# Substitutions in a minibinder against Hoeflea TrbH

The target was the conjugal transfer protein TrbH from Hoeflea.

Target sequence: MTQSAVTAELSTEAASSIAADMVEQLAEHIGPGSTTIALRGNDIVFGPALETSLREKGYAVVTDQATTQAAVEPLAYSIDPFADGVLARISTLKVELTRMYTLGTTGTTGAVPASPLSVMQRRSADRS

Starting binder: HLSLKEKLIIFLFENYAKLMSYLDDYPEEDREKTKEFFEKLVKGAKEAPKSDDDKLKKIYSDTLDFIKEFKKKHGGDLDKYFKPLN

Co-folded model of the target and the binder:
């Protein structure tokens, strides 16, 4: 996933719940201490929720398109409708995290994980 | 705690998530076909009575067949991404 896209409508509560859960899981795979996240995308609901959660977890976050920081980890996100919920994905150069969530009643309830977290190690480009 | 139906639905969601992650760099048609297949099976699983083990087992079998054909078409290390239902 090289481009962020949100094709499901999310309440701010659902966006915050998904973002918090995904960032908690991301921290198990990419430690926040010395990692700067280059957050890709401009979704006005999920983007800010994800940025907030990343910063709260201790990641440095850059959101501009500047490309001069060689030590950054680009992060793209997608939220897509599937069945009665959404498939959420965050993708970095090292790992892609994917999880299904069910949404509560429209606009008033956060999202609840509906599957175990799926972790795919990327083809490890630049792991050398 | 979890019925066969509930376990199957979680299994379907988990495998859908894994396939979609694998297909991230593939043509949109492959992702669309995968979505259509799994939405049909999730709907069938949700509509099935909890006591209809034969229907639930058929859905499970159809899922395994899809993953098998997916592996033949796309090759590689997909087995490490899928866990069978107990």
């Amino acid at each position: 996933m090289t481009q962020s896209a949100v094709t499901a409508e999310l309440s701010t509560e659902a966006a915050s719940s998904i973002a918090a859960d995904m960032v908690e899981q991301l921290a198990e795979h990419i430690g926040p201490g010395s990692t700067t996240i280059a957050l890709r995308g401009n979704d006005i609901v999920f983007g800010p929720a994800l940025e907030t959660s990343l910063r709260e977890k201790g990641y440095a976050v850059v959101t501009d398109q500047a490309t001069t920081q060689a030590a950054v980890e680009p992060l793209a996100y997608s939220i897509d409708p599937f069945a009665d919920g959404v498939l959420a994905r965050i993708s970095t150069l090292k790992v892609e995290l994917t999880r299904m969530y069910t949404l509560g009643t429209t606009g008033t309830t956060g999202a609840v994980p509906a599957s175990p977290l799926s972790v795919m190690q990327r083809r490890s480009a630049d792991r050398s | 705690h979890l019925s066969l139906k509930e376990k199957l639905i979680i299994f379907l969601f988990e495998n859908y998530a894994k396939l979609m992650s694998y297909l991230d760099d593939y043509p949109e048609e492959d992702r669309e076909k995968t979505k259509e297949f799994f939405e049909k099976l999730v709907k069938g699983a949700k509509e099935a009575p909890k006591s209809d083990d034969d229907k639930l087992k058929k859905i499970y079998s159809d899922t395994l067949d899809f993953i098998k054909e997916f592996k033949k078409k796309h090759g590689g290390d997909l087995d490490k991404y899928f866990k069978p239902l107990n």

All structures and outcomes were computed rather than measured, and real binding may differ from these predictions.

## A17S/D25S

In the binder, A17 on helix 1 rested against target T98, while loop residue D25 had no stable contact. The mutant was predicted to bind less well than its parent, the starting design, which was retained. S17 only grazed target L87, T98 and S118, and S25 stayed unengaged. A hydroxyl may suit this partly nonpolar site poorly, although the substitutions were not separated.

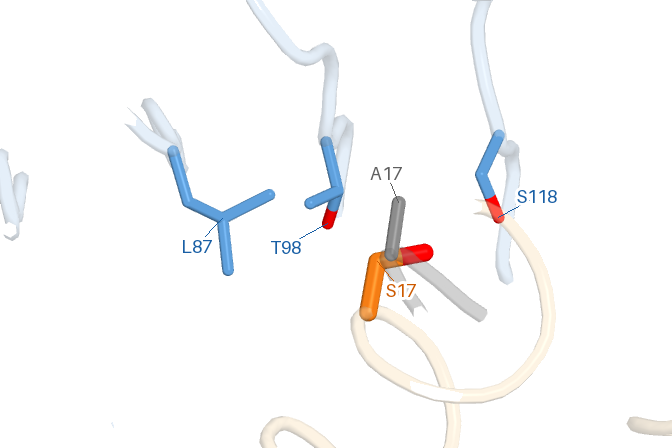
A17S beside target L87, T98 and S118, with the old side chain gray, the new one orange and target residues blue. In every panel, a dashed line is a polar contact in that particular model; the text goes by what most predictions agree on, which may be fewer bonds.

## F13L/Y60K

Binder F13, on helix 1, lay against target F82, M100 and A114; Y60, on helix 3, had no lasting contact. The mutant won on predicted binding and became the parent. L13 kept the same partners, and K60 remained off the interface. A smaller, flexible hydrophobe may fit better here, but this pair alone could not assign the credit.

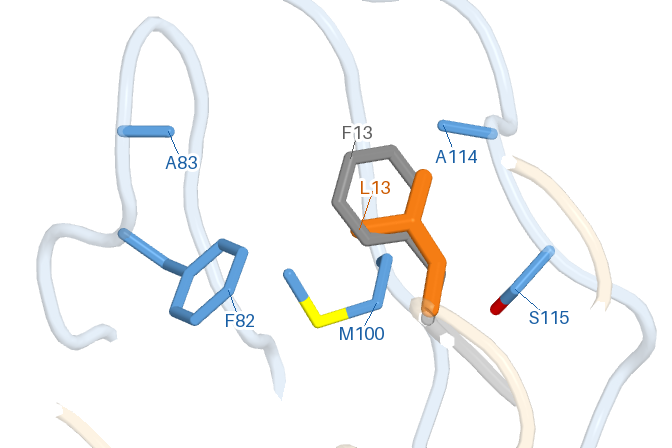
F13L with target F82, M100 and A114.

## E32K

Binder E32, on helix 2, did not consistently touch the target. Predicted affinity improved with lysine, and E32K was carried forward. K32 made no stable contact either, but the pose shifted. Binder E6 and I9 reached target P116, and E14 moved from there to target M120, while L13 left target A114 and Y16 left target M100. The charge reversal presumably acted indirectly.

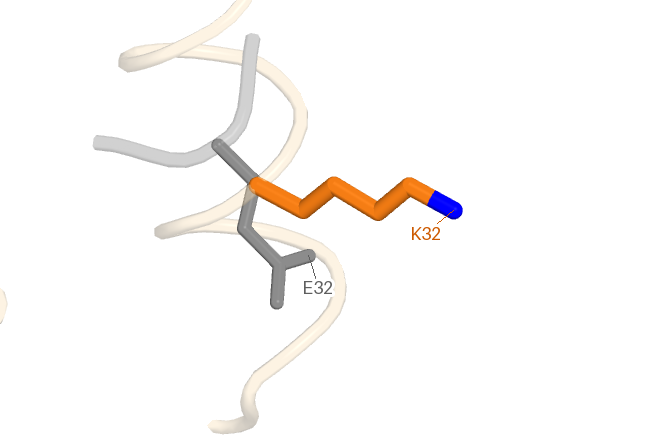
E32K, with no target residue near enough to be drawn.

## L13I/L85M

Binder L13 now contacted target F82, L87 and M100, and loop residue L85 touched target M120. These substitutions did essentially nothing to predicted binding, and the parent stood. I13 lay against target L87, T98, M100 and S118, M85 disengaged, and binder K43 reached target A83. Position 13 apparently accepted another aliphatic residue of the same size.

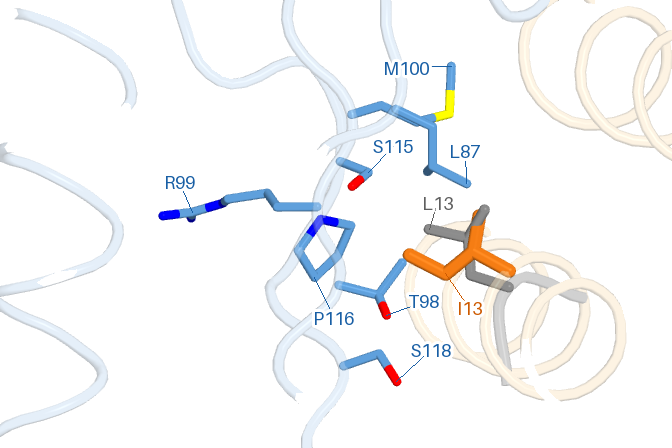
L13I with target L87, T98, M100 and S118.

## A17V

In the parent, binder A17 leaned on target R89. A17V was predicted to bind more tightly and became the new parent. Valine kept that contact and added target M120, suggesting that its extra methyl groups filled nonpolar space beyond the reach of alanine.

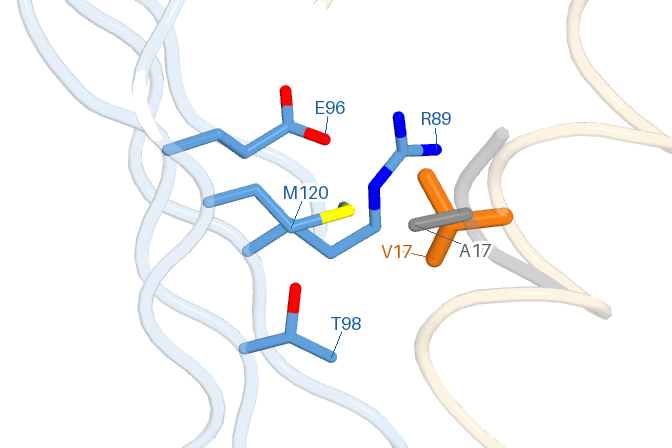
A17V with target R89, E96, T98 and M120.

## Y16F

Binder Y16, on helix 1, lay against target F82 and L87. Expected affinity was about the same with phenylalanine, which was not adopted. F16 kept both partners, so the hydroxyl appeared dispensable.

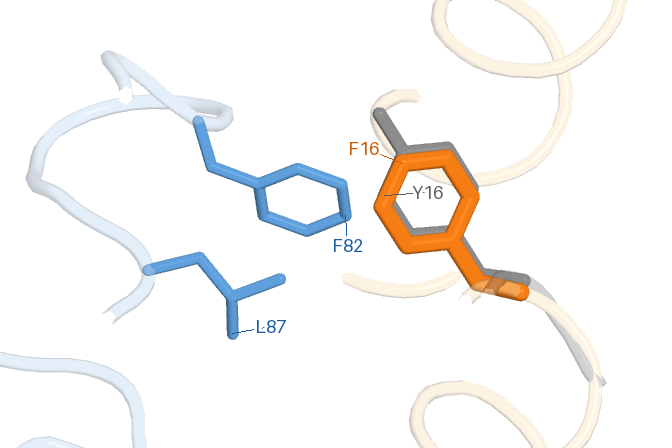
Y16F with target F82 and L87.

## L13F

This reversion replaced binder L13, which sat among target F82, L87 and M100. Its predicted effect was to reduce binding sharply, and leucine stayed. The binder took a different pose, with F13 against target F82 and A114. The ring was probably too bulky for the parent's arrangement, which also suggested that F13L had contributed to the earlier gain.

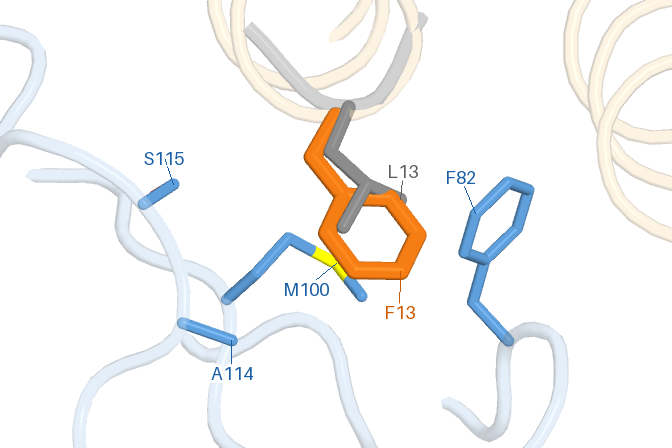
L13F with target F82, M100 and A114, the old binder laid onto the new pose.

## I10E

Binder I10, on helix 1, covered target P116. I10E tied with the parent on computed binding and was not kept. E10 only brushed target L117 and S118, while binder L2 moved onto target P116, perhaps making up for the lost packing.

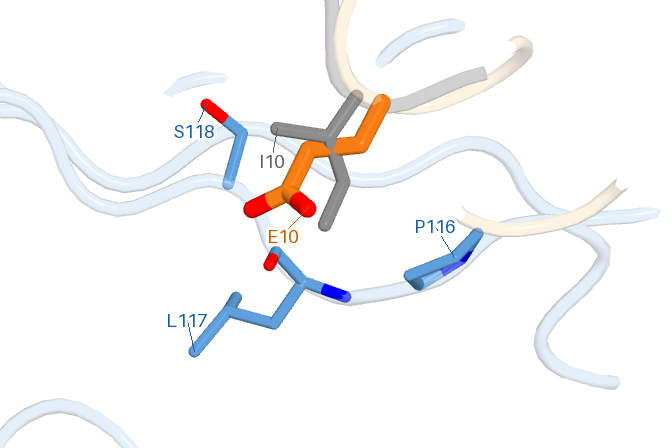
I10E with target P116, L117 and S118.

## L13A/Y16L

Binder L13 and Y16 shared target F82 and L87, with L13 also reaching target M100. Predicted affinity fell steeply, and the mutant was discarded. It could not be placed reliably on the target. Shrinking both side chains probably removed too much of the hydrophobic center, though their separate effects were unresolved.

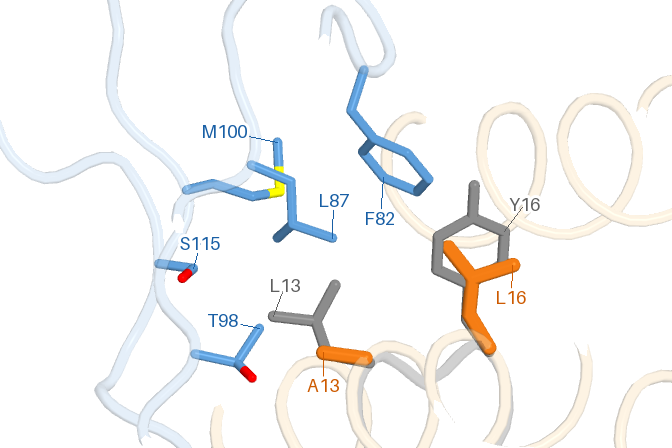
L13A/Y16L laid onto the parent's pose, with target F82, L87 and M100.

## K35F

Binder K35, on helix 2, donated a hydrogen bond to the backbone of target P81. Phenylalanine made essentially no difference to modelled binding, and the parent was unchanged. F35 lay against target F82 instead, while binder L2 reached target P116 and K46 reached target M100. The added packing may have offset the missing hydrogen bond.

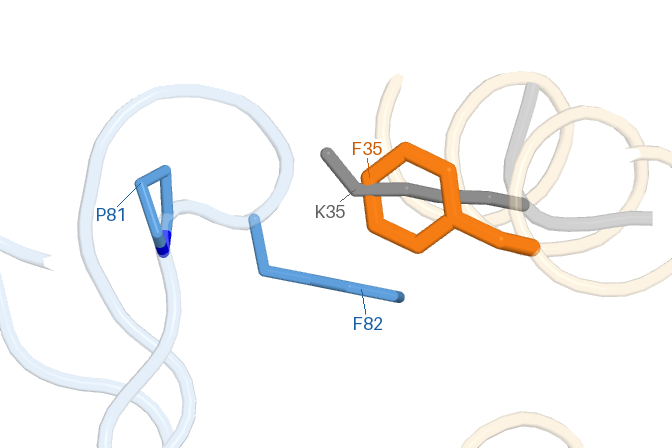
K35F with target P81 and F82.

## Y16V

The ring of binder Y16 spanned target F82 and L87. Y16V lost to the parent on predicted binding by a wide margin and was dropped. V16 touched only target F82. Given the tolerance for phenylalanine, this position seemed to need the reach of a large side chain; valine's weaker helix propensity may also have mattered.

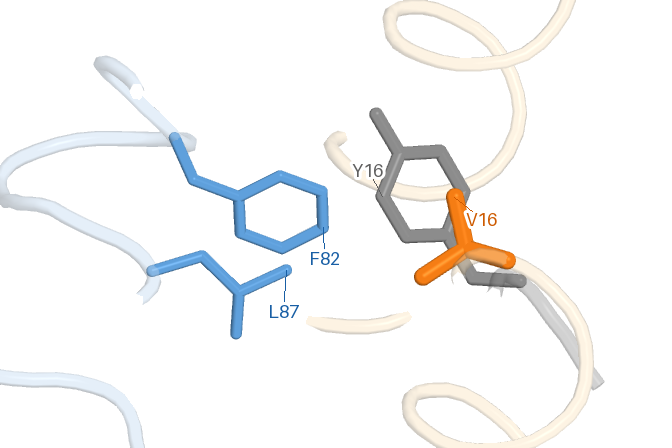
Y16V with target F82 and L87.

## F38I/K46L

On binder helix 2, F38 grazed target F82, and K46 hydrogen-bonded to the backbone of target A114. Computed affinity was reduced, so neither substitution was kept. I38 remained marginal, and L46 rested on target M100 but could not form the hydrogen bond. Farther away, binder Y81 and K83 lost their backbone hydrogen bonds to target R123 and Q121, respectively. These losses may explain the decline, but could not be traced to either substitution.

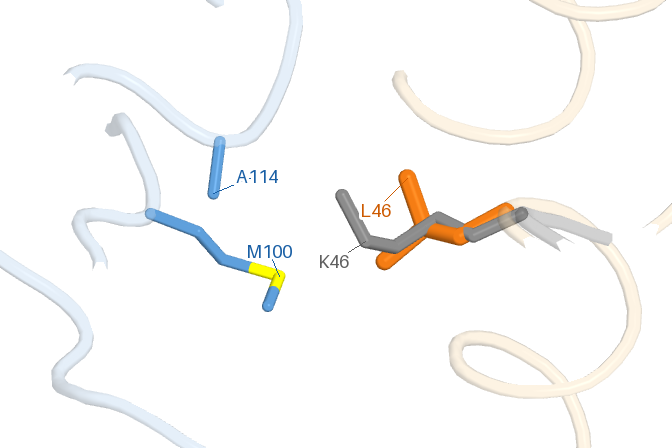
K46L with target M100 and A114.

## F38R/E39R

Binder F38 lightly touched target F82; its neighbor E39 lay against target F82 and A83 and hydrogen-bonded to the latter's backbone. The arginines greatly reduced predicted binding and were rejected. No reliable binding pose emerged. Adjacent long, positive side chains may be hard to accommodate beside this nonpolar stretch of target loop.

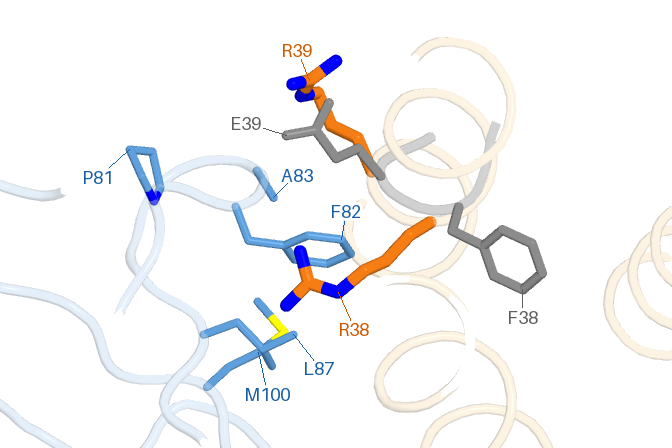
F38R/E39R laid onto the parent's pose, with target P81, F82 and A83.

## E39D

Binder E39 combined packing on target F82 and A83 with a hydrogen bond to the A83 backbone. Aspartate was expected to tie on binding, and glutamate was retained. The shorter D39 gave up the packing but kept the hydrogen bond, suggesting that the bond mattered more. Binder K46 also gained contact with target M100.

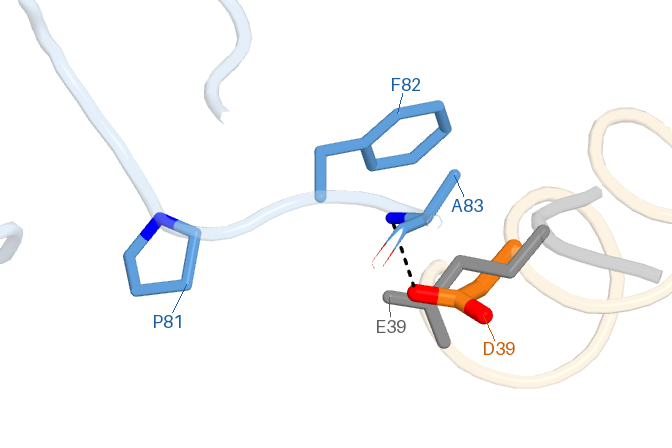
E39D with target P81, F82 and A83.

## V17A/F82G

Binder V17 contacted target R89 and M120, and the binder's own F82, in a loop, lay against target E96, M120 and R122. Expected affinity dropped markedly, and the parent stood. A17 scarcely reached target R89, G82 disengaged, and binder Y81 and K83 lost their backbone hydrogen bonds to the target. Reverting V17 probably accounted for part of the predicted loss, while glycine may have loosened the loop as well as removing its ring.

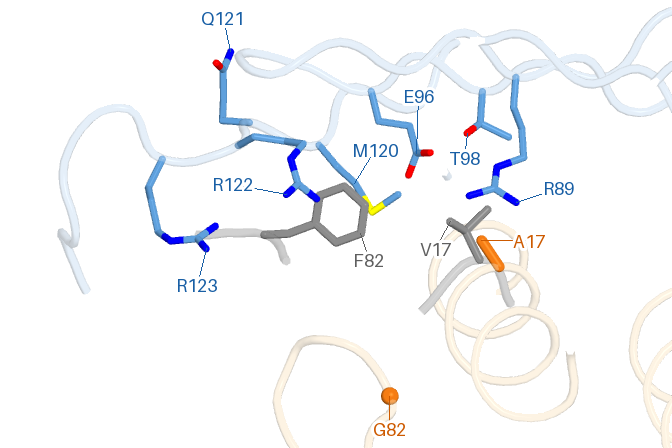
V17A/F82G with target R89, E96, M120, Q121, R122 and R123.

## L13W

Binder L13 occupied the space between target F82, L87 and M100. Tryptophan was predicted to weaken binding severely and was not adopted. The mutant had no dependable pose, consistent with the size limit suggested by phenylalanine.

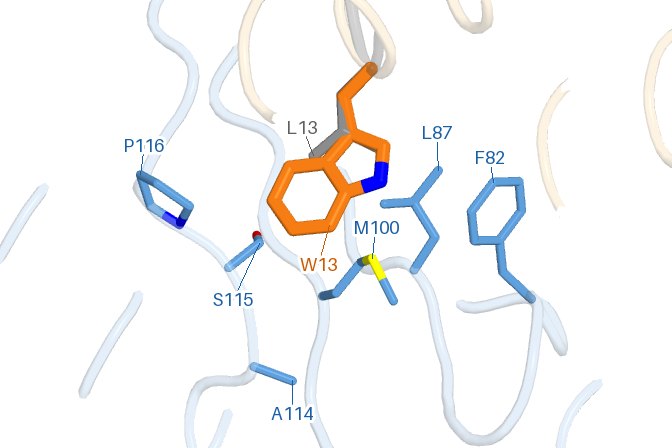
L13W laid onto the parent's pose, with target F82, L87 and M100.

## E39K

The carboxylate of binder E39 could accept a hydrogen bond from the backbone of target A83, beside its packing on target F82 and A83. E39K lost on modelled binding and was set aside. K39 still touched target F82 but lacked the bond, probably because a lysine side chain cannot act as an acceptor. Binder K35 also lost its bond to target P81, and L13 moved from target F82 toward T98. New contacts from binder L2 and K46 apparently did not compensate.

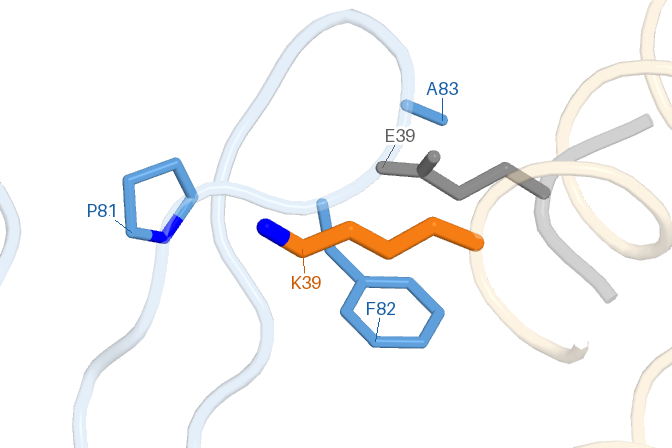
E39K with target P81, F82 and A83.

## V17A/E39Q

Binder V17 rested on target R89 and M120, while E39 engaged target F82 and A83. Predicted affinity was much reduced, and the mutant was dropped. Q39 preserved the hydrogen bond to target A83, but A17 barely reached its surroundings and binder L13 lost target M100. The earlier gain from A17V pointed to the reversion as one cause, although a cost from neutralizing E39 could not be excluded.

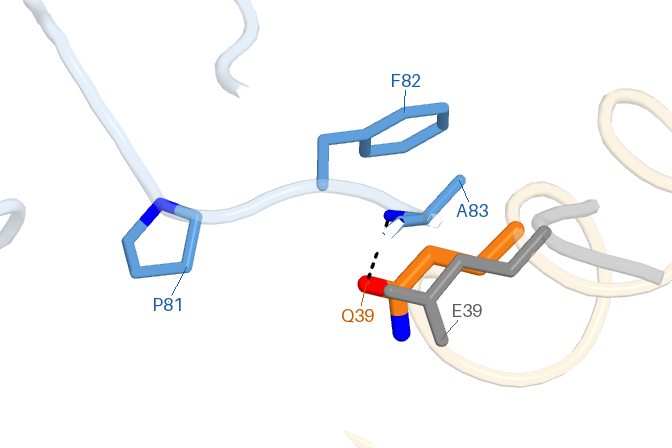
E39Q with target P81, F82 and A83.

## V42F

Binder V42, on helix 2, contacted target F82 and M100. Phenylalanine left modelled binding essentially unchanged, and the parent was kept. F42 added target A83, and binder I9 and F38 gained packing on target S115 and F82, respectively, but L13 lost target M100. The larger ring seemed to redistribute packing without a net benefit.

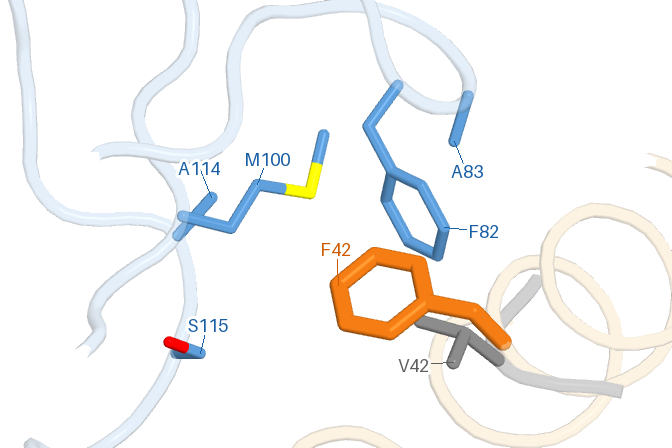
V42F with target F82, A83 and M100.

## Final design and target preferences

The best design carried F13L/A17V/E32K/Y60K. It was predicted to bind far better than the starting design, with a confidently modelled interface.

Final binder: HLSLKEKLIIFLLENYVKLMSYLDDYPEEDRKKTKEFFEKLVKGAKEAPKSDDDKLKKIKSDTLDFIKEFKKKHGGDLDKYFKPLN

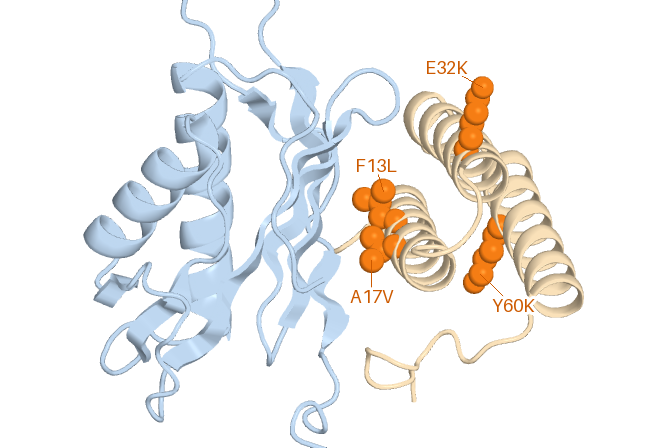
The final complex, with the target pale blue, the binder pale orange and side chains that differ from the start as orange spheres.

The predictions favored close hydrophobic packing of binder helix 1 on target F82, L87, M100 and M120. This called for a medium aliphatic residue such as leucine at binder position 13, an aromatic ring at 16, and valine rather than alanine at 17. On helix 2, they favored an acidic residue at 39 to hydrogen-bond with the backbone of target A83, and lysine over glutamate at 32, for reasons no direct contact explained. Binder positions 10, 35 and 42 each tolerated the substitution tried.

Less certainly, since the evidence came from paired substitutions, the predictions favored preserving binder K46 and the binder's Y81–K83 loop, whose backbone bonded to target Q121 and R123 and whose F82 covered target M120. They disfavored aromatic bulk at binder position 13, a short side chain at 16 and a positive charge at 39.